Biochemist: An arginine at the end of a target helix catches my eye, with a binder tryptophan, isoleucine and aspartate gathered around it. The target is molybdopterin-guanine dinucleotide biosynthesis protein B from Planifilum, and the binder is a nanobody.

Target sequence: MLRWIPPVVQVVGYSNSGKTTLICRLIPLLARRGIRVGTLKHHAGALDLDRRGKDTWRHREAGARVVSIAAENQSAVWYREPRRMEELLTHYAGVDVVLAEGFKEADYPKLVVLREKEHAHLLERLTNIRAVVSWFPPDRPFFPWYGIDQVEAVAGEVLSVLRESNGDGFA

Starting nanobody: EVQLVESGGGVVQPGGSLRLSCVASRITVGKRFMAWYRQTPGNQRDWLATIKPDGRTNYADSVKGRFTVSRDNAKNTVYLQMNSLRPEDTALYYCRDILYDYWGQGTLVTVSS

Backbone model:
């Protein structure tokens, strides 16, 4: 198994802070540079993405531990059991950067999204913070700080992580 | 200073082929995300193709199957092979180091009968 994974930038924050909206705004900005983006999301609790009664659902109910489908326009893989973030990242060799929504305890570079000033205590519990993205103006930021609508500036932080990962390449 | 110098543009008939070159100085193209763009008058520059340090490539749908990006690391040069050219491919073509925002000056391609 290949050990190389693409650079990861985490987007972290409390529920409903705007993480998904920010990720969805970043993707087209990166794509217009020819950067292929993967995403990975932490979901708390149980999740049921496959529909009851579908062939793949029936395979899983019969006991298959891994189920895949290959369609003309897309593919999917379902694992019956939870997989660690590191294991899931091995599937991303085809992209240039992974935007990971959540996974607060992981140590990848983080963009921290804050909806309210009271949520700023989260900054004290996180590692490897590259920038804060907030719905409110900062008072005295210790980190690079952007408003939620400054999406091009936030994309600049993602580009910086990519630059660091590829060496500087100056002659 | 970093310089990207495009060449190989010219006039070609529809259905023809052309190969563009982008010679770089002060950077190593094999360590950079290098891309080709094109621009028609009055429009933004459109992304066409990218080649990455590991050699992987990706293409805009409008040129996929007709254009190929490649490089020669010994010559520090990136290429764009353009086949099955159409009049709508007429544009100024640019090379870009996309993570550091270095641009070349452009080379003109005209596709006309």
């Amino acid at each position: 198994m290949l050990r190389w994974i693409p650079p990861v930038v985490q987007v972290v924050g409390y529920s409903n802070s705007g993480k998904t909206t920010l990720i969805c705004r970043l993707i087209p900005l990166l794509a217009r540079r020819g950067i292929r983006v993967g995403t990975l999301k932490h979901h708390a609790g149980a999740l049921d993405l496959d529909r009851r009664g579908k062939d793949t659902w029936r395979h899983r109910e019969a006991g298959a531990r891994v189920v895949s489908i290959a369609a003309e326009n897309q593919s999917a893989v379902w694992y019956r059991e939870p997989r660690r973030m590191e294991e899931l990242l091995t599937h991303y060799a085809g992209v240039d950067v992974v935007l990971a929504e959540g996974f607060k305890e992981a140590d990848y570079p983080k963009l921290v999204v804050l909806r309210e000033k009271e949520h700023a205590h989260l900054l004290e519990r996180l590692t490897n913070i590259r920038a804060v993205v907030s719905w409110f103006p900062p008072d005295r930021p210790f980190f690079p700080w952007y408003g939620i609508d400054q999406v091009e500036a936030v994309a600049g932080e993602v580009l910086s992580v990519l630059r660091e990962s590829n060496g500087d390449g100056f002659a | 200073e970093v310089q990207l110098v495009e060449s190989g543009g010219g006039v070609v008939q529809p259905g023809g082929s052309l190969r563009l070159s982008c010679v770089a100085s002060r950077i190593t193209v094999g360590k950079r995300f290098m891309a080709w763009y094109r621009q028609t008058p009055g429009n933004q520059r459109d992304w066409l193709a990218t080649i990455k340090p590991d050699g992987r490539t990706n293409y805009a749908d409008s040129v996929k199957g007709r254009f190929t990006v490649s490089r020669d690391n010994a010559k520090n040069t990136v290429y764009l092979q353009m086949n099955s050219l159409r009049p709508e491919d007429t544009a100024l073509y640019y090379c870009r180091d996309i993570l550091y925002d270095y641009w070349g000056q452009g080379t003109l391609v005209t596709v006309s009968s």

Structural biologist: That is target Arg33, numbering each chain sequentially rather than by an antibody scheme. Every structure and binding effect we discuss is computed, not measured.

Biochemist: Take the binder replacements p.Arg32Lys, p.Asn58Gly and p.Tyr102Phe. The arginine hydrogen-bonds to the target backbone at Asp168, the asparagine does so at Gly34, and the tyrosine grazes target Phe170. Does this variant weaken or strengthen the association?

Structural biologist: Weakens it, in the prediction, so the starting design remains the incumbent, our best so far. The lysine forms a salt bridge with target Asp168, but the other two hold no steady contact, and binder Val2 and Ile27 leave target Phe170. Those losses probably outweigh the bridge.

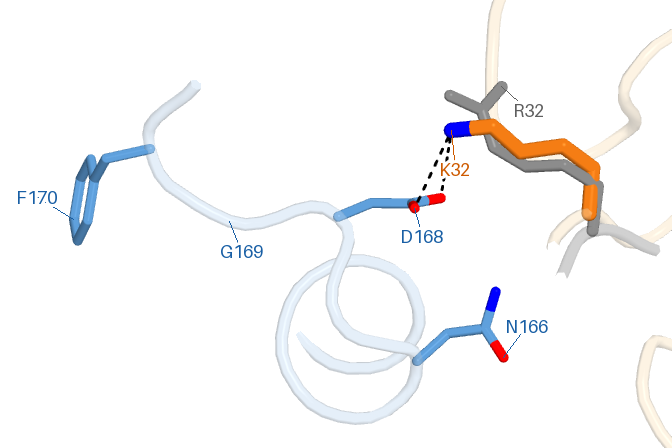
Binder p.Arg32Lys near target Asp168 and Gly169, with the old side chain gray, the new one orange and target residues blue. Here and below, any dashes link polar atoms that lie close in one sampled model; the text follows the consensus of the predictions, so the two can differ.

Biochemist: Binder Phe33 rests against target Asp96, and Tyr100 against target Arg163 and Phe170. Should I expect p.Phe33Pro with p.Tyr100Leu to boost binding?

Structural biologist: No, expect a steep decline. No reliable binding arrangement emerges, so there are no new contacts to read. Removing two aromatic rings may cost too much packing.

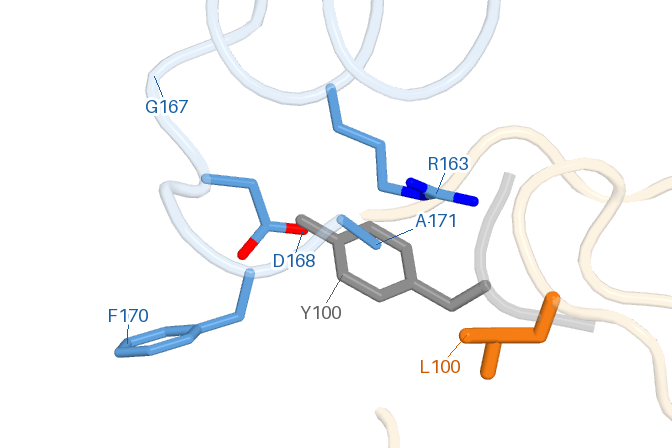
Binder p.Tyr100Leu near target Arg163 and Phe170.

Biochemist: Consider p.Arg26Pro, p.Leu99Val and p.Asp101Ser. The arginine shares a backbone hydrogen bond with target Ala171, the leucine nestles against target Leu159, Leu162 and Arg163, and the aspartate pairs with target Arg33. Is this a worse binder than the incumbent?

Structural biologist: Yes, it is predicted to bind far worse, with no dependable placement. Proline lacks a backbone hydrogen donor, valine has less reach and serine has no charge; any of these could matter.

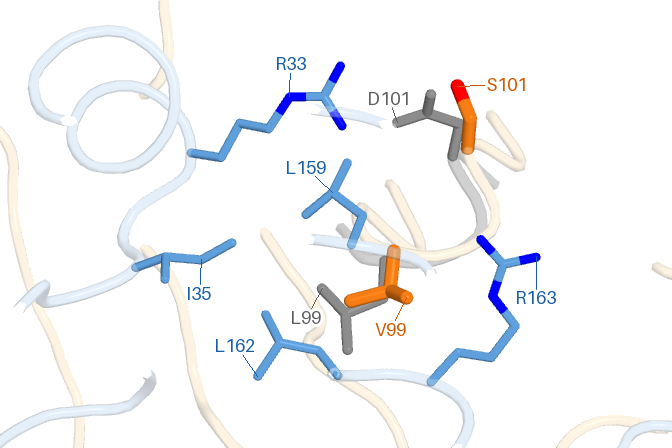
Binder p.Leu99Val and p.Asp101Ser with target Arg33, Leu159, Leu162 and Arg163.

Biochemist: Binder Lys52 makes a salt bridge with target Asp96, close to target Arg36, while Leu99 lies against the target helix bearing Leu162. Is p.Lys52Arg with p.Leu99His enhancing, neutral or detrimental for affinity?

Structural biologist: Strongly detrimental, as modelled. The complex is too uncertain to interpret, though polar histidine plausibly suits that greasy patch poorly. The arginine may contribute too.

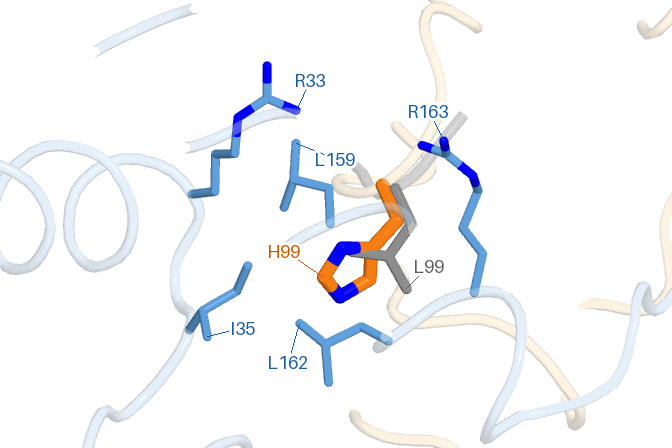
Binder p.Leu99His, laid onto the earlier design's pose, near target Leu159, Leu162 and Arg163.

Biochemist: Does p.Phe33Ile alone, removing the ring beside target Asp96, weaken or strengthen the association?

Structural biologist: Weakens it, by prediction. Isoleucine only brushes target Asn166, and other binder contacts with target Gly169 and Phe170 disappear. A large ring may help seat the first binding loop, CDR1.

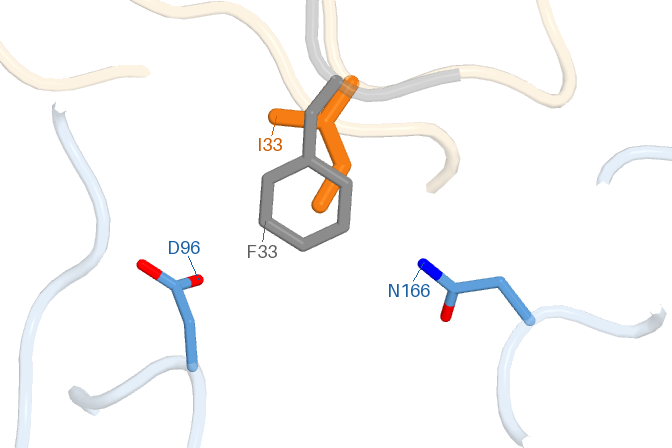
Binder p.Phe33Ile with target Asp96 and Asn166.

Biochemist: Should I expect a boost from p.Leu99Phe and p.Asp101Ser, which alter the contact with target Leu162 and the salt bridge to target Arg33?

Structural biologist: No, expect a large decline. The nanobody finds no convincing position. Crowding by the ring, loss of the charge, or both could be responsible.

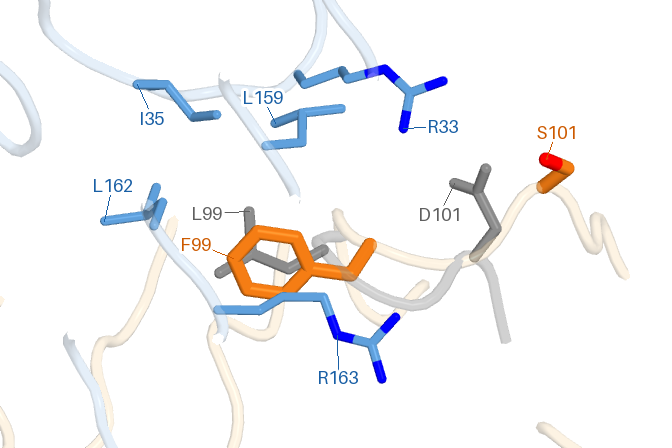
Binder p.Leu99Phe and p.Asp101Ser near target Arg33, Leu162 and Arg163.

Biochemist: Binder Arg56 pairs with target Asp96 and hydrogen-bonds to target Gly94; Ile98 lies against target Arg33 and Ile35. Is binding worse than the incumbent's after p.Arg56Trp and p.Ile98Glu?

Structural biologist: Yes, computed binding is worse. Tryptophan touches target Ala93 and Gly94 but gives up the salt bridge, while glutamate gains one with target Arg33. That new pair may not repay the lost one plus the cost of stripping water from a carboxylate.

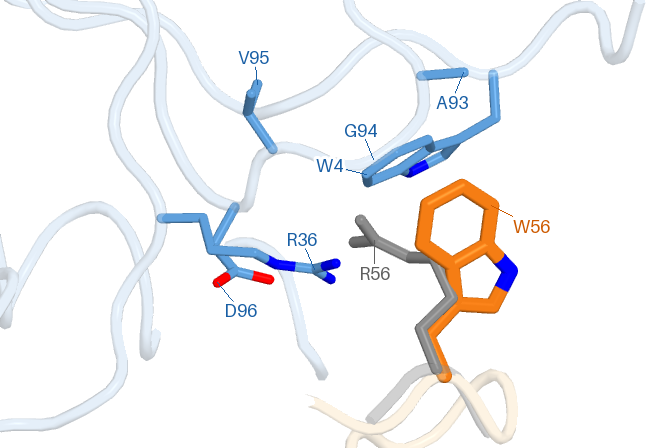
Binder p.Arg56Trp beside target Ala93, Gly94 and Asp96.

Biochemist: Classify p.Leu99Tyr with p.Tyr102Arg, where the leucine meets target Leu159, Leu162 and Arg163 and the old tyrosine skims target Phe170. Enhancing, neutral or detrimental?

Structural biologist: Severely detrimental to predicted affinity, leaving no trustworthy interface. I suspect tyrosine fits the leucine's space badly, but the two replacements cannot be separated.

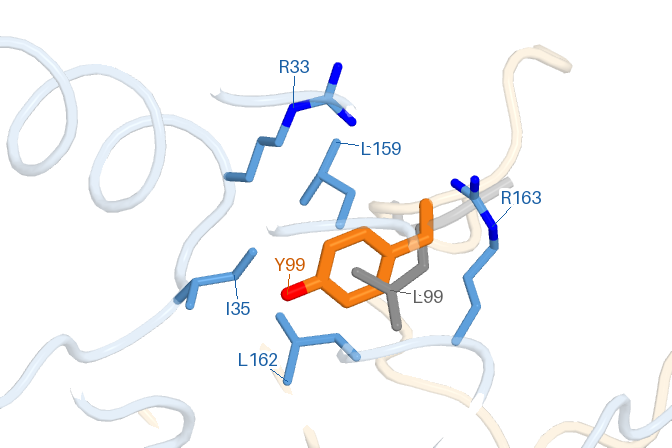
Binder p.Leu99Tyr, superimposed on the earlier design's pose, with target Leu159, Leu162 and Arg163.

Biochemist: Does p.Ile98Gln alone, changing the side chain against target Arg33 and Ile35, weaken or strengthen the association?

Structural biologist: Weakens it in the model. Glutamine keeps the contacts with target Arg33 and adds a hydrogen bond to its backbone, while leaving target Ile35. This position seems to prefer a nonpolar side chain, even over an extra hydrogen bond.

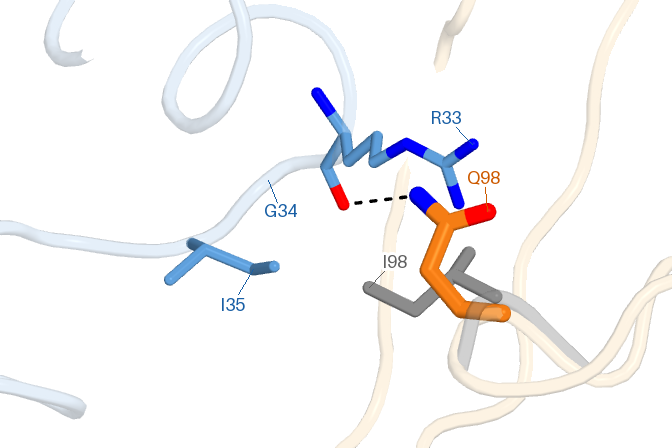
Binder p.Ile98Gln with target Arg33, Gly34 and Ile35.

Biochemist: Binder Thr28 bonds to target Gly169, backbone to backbone. Should I expect p.Thr28Ile to boost binding?

Structural biologist: Yes, a boost is predicted, and this variant becomes the incumbent. Isoleucine preserves that bond and adds packing against target Gly169 and Ala171. The added nonpolar contact probably outweighs losses elsewhere, including binder Arg56's hydrogen bond to target Gly94.

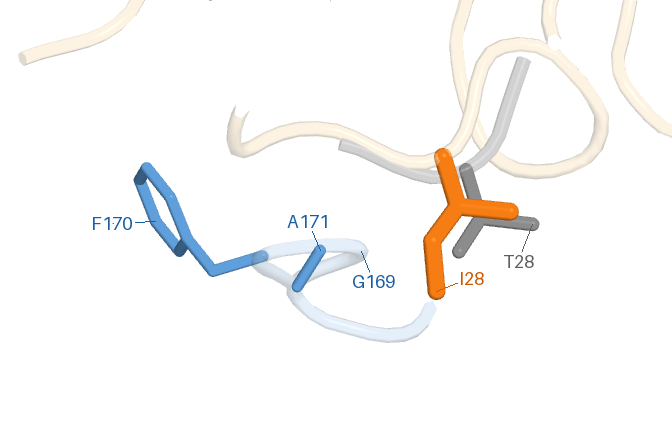
Binder p.Thr28Ile alongside target Gly169, Phe170 and Ala171.

Biochemist: Binder Tyr100 touches target Arg163 and Phe170. Does p.Tyr100His make a worse binder than this new incumbent?

Structural biologist: Yes, it is expected to bind worse. Histidine retains target Arg163 but loses Phe170, suggesting that the smaller ring cannot span both.

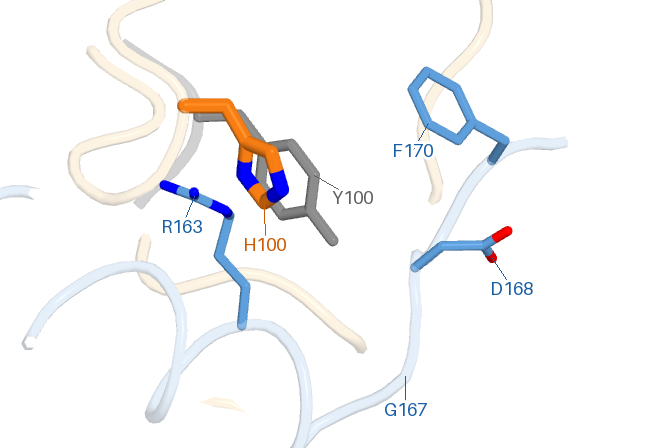
Binder p.Tyr100His near target Arg163 and Phe170.

Biochemist: How would you classify p.Phe33Asn, which puts a small amide in place of the ring against target Asp96?

Structural biologist: Highly detrimental to computed affinity. Asparagine scarcely reaches target Asn166, and CDR1 loses backbone hydrogen bonds to target Gly169 and Ala171. Again, bulk here appears to support the surrounding loop.

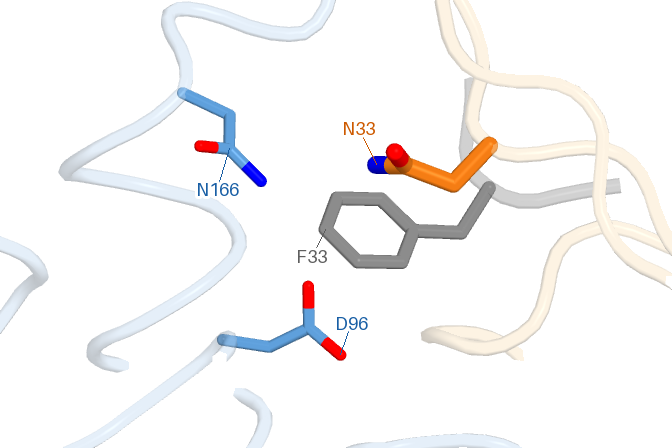
Binder p.Phe33Asn with target Asp96 and Asn166.

Biochemist: Consider p.Phe33Trp, p.Thr57Trp and p.Tyr100Trp. The phenylalanine meets target Asp96, the threonine's backbone bonds to target Arg36, and the tyrosine spans target Arg163 and Phe170. Does the association weaken or strengthen?

Structural biologist: It strengthens, by prediction, and all three enter the incumbent. Binder Trp33 keeps target Asp96, adds Ile35 and Leu162, and hydrogen-bonds to target Asn166. Binder Trp100 adds target Asp168, while Trp57 simply keeps its backbone bond. The broader rings at 33 and 100 offer a plausible explanation, although no replacement is isolated.

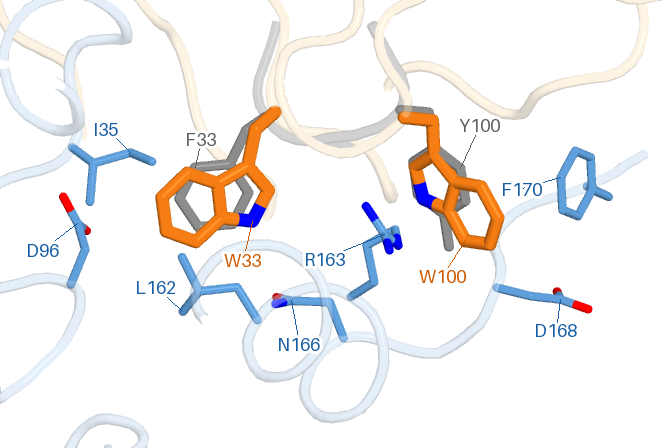
Binder p.Tyr100Trp and p.Phe33Trp among target Ile35, Asp96, Leu162, Asn166, Asp168 and Phe170.

Biochemist: Binder Asp54 has no lasting target contact, and Ile98 still touches target Arg33 and Ile35. Should I expect p.Asp54His with p.Ile98Val to boost binding?

Structural biologist: Yes, the model favors a boost, and both are carried forward. Valine stays on target Arg33 but leaves Ile35, histidine makes no steady contact, and binder Ile28 gains target Phe170. These contacts do not clearly explain the improvement.

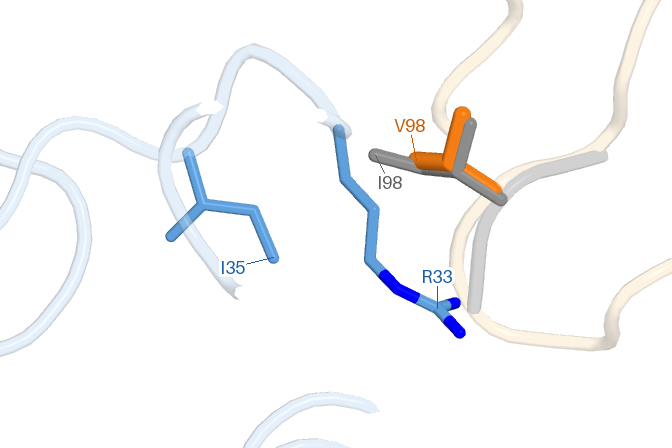
Binder p.Ile98Val beside target Arg33 and Ile35.

Biochemist: Binder Thr50 bonds to target Arg33's backbone, Asp101 pairs with its charge, and Leu99 sits against target Leu162 and Arg163. Do p.Thr50Asp, p.Leu99Tyr and p.Asp101Tyr give a worse binder than the incumbent?

Structural biologist: Yes, far worse in the prediction, without a credible bound arrangement. Crowding at the helix and disrupted bonding to target Arg33 are both possible causes.

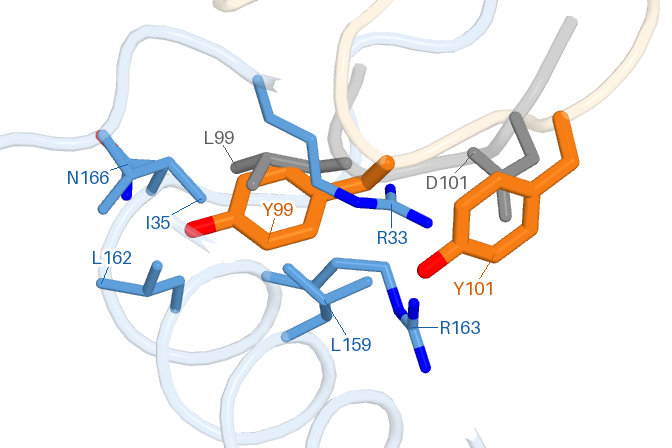
Binder p.Leu99Tyr and p.Asp101Tyr, laid onto the earlier design's pose, near target Arg33, Leu162 and Arg163.

Biochemist: Classify p.Ile28Val, p.Arg32Ser and p.Asn58Leu together. The isoleucine covers target Gly169 through Ala171, while the arginine and asparagine bond to the target backbone at Asp168 and Gly34, respectively.

Structural biologist: Detrimental, as computed. Valine keeps its backbone bond but packs only against target Ala171, serine just grazes target Gly169, and leucine touches target Gly34 and Arg36 without a hydrogen bond. Thinner packing and missing hydrogen bonds may share the blame.

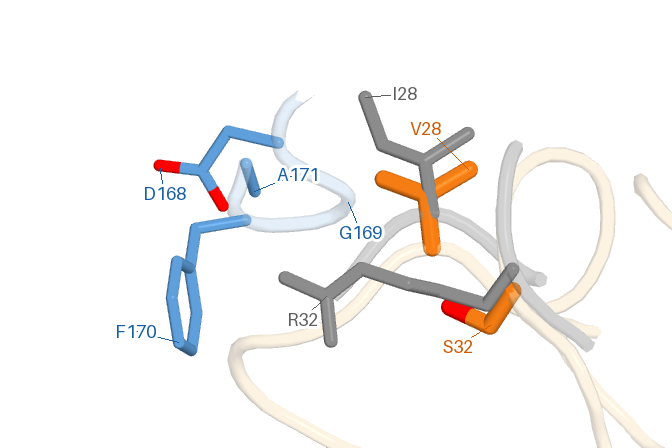
Binder p.Ile28Val and p.Arg32Ser along target Asp168 through Ala171.

Biochemist: Does p.Asp101Thr alone, replacing target Arg33's salt-bridge partner, weaken or strengthen the association?

Structural biologist: Weakens it greatly, the prediction says. Threonine holds no steady target contact, and binder Val2 and Trp100 lose target Phe170 and Asp168, respectively. The negative charge probably matters all the more because binder Arg96 puts a like charge near target Arg33.

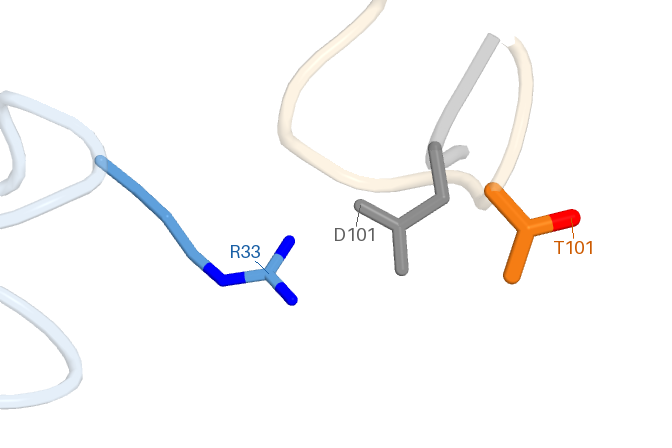
Binder p.Asp101Thr with target Arg33.

Biochemist: Binder Ile28 lies along target Gly169, Phe170 and Ala171. Should I expect p.Ile28Lys to boost binding?

Structural biologist: No, expect essentially no change, so the incumbent stays. Lysine keeps the backbone bond to target Gly169 and packs only against target Ala171. Its long hydrocarbon stem may be an adequate substitute.

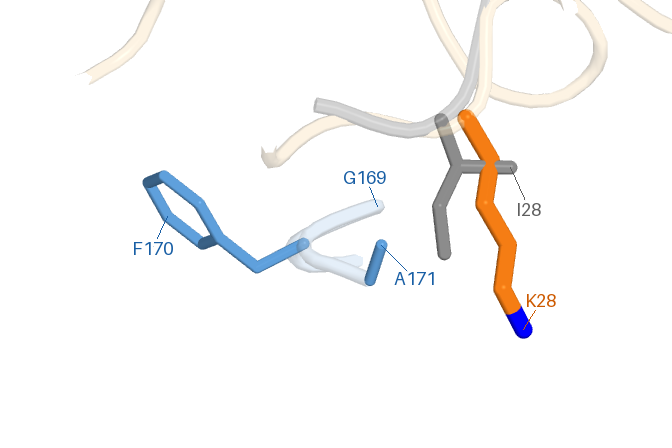
Binder p.Ile28Lys near target Gly169, Phe170 and Ala171.

Biochemist: Which design comes out best overall?

Structural biologist: The one carrying p.Thr28Ile, p.Phe33Trp, p.Asp54His, p.Thr57Trp, p.Ile98Val and p.Tyr100Trp. Its predicted binding is far better than the starting design's, and its interface is modelled with confidence.

Final nanobody: EVQLVESGGGVVQPGGSLRLSCVASRIIVGKRWMAWYRQTPGNQRDWLATIKPHGRWNYADSVKGRFTVSRDNAKNTVYLQMNSLRPEDTALYYCRDVLWDYWGQGTLVTVSS

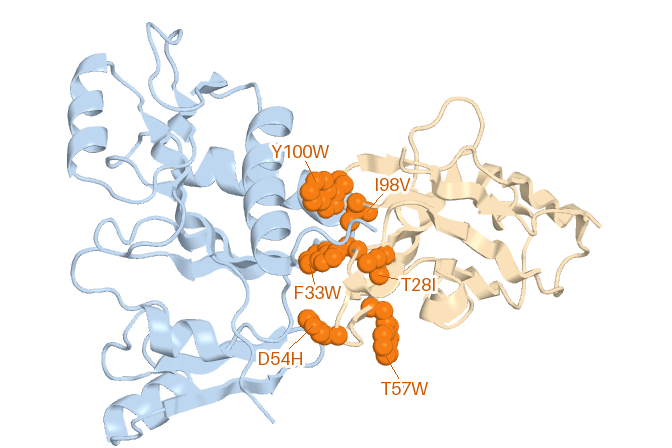
The whole final complex, with the target pale blue, the binder pale orange and side chains that differ from the start as orange spheres.

Biochemist: So what does this target want from a binder?

Structural biologist: The predictions favor surrounding target Arg33, with a negative charge at binder position 101, a compact nonpolar residue at 98, and support from binder Trp47 and Thr50. Nearby, binder Lys52 and Arg56 supply positive partners for target Asp96.

They also favor large aromatics at binder positions 33 and 100, with tryptophan reaching target Ile35, Leu162 and Asn166 from the former and spanning target Arg163, Asp168 and Phe170 from the latter. CDR1 holds the target's tail through backbone hydrogen bonds, where isoleucine or lysine at binder position 28 can also reach target Ala171. Leucine is the safest choice at binder position 99, against target Leu162 and Arg163: every variant replacing it fares far worse, though each carries other replacements too.

They argue against removing the binder's charge at 101, shrinking its rings at 33 or 100, or making 98 polar. More tentatively, they discourage giving up the hydrogen bonds that binder Arg32 and Asn58 make to the target backbone.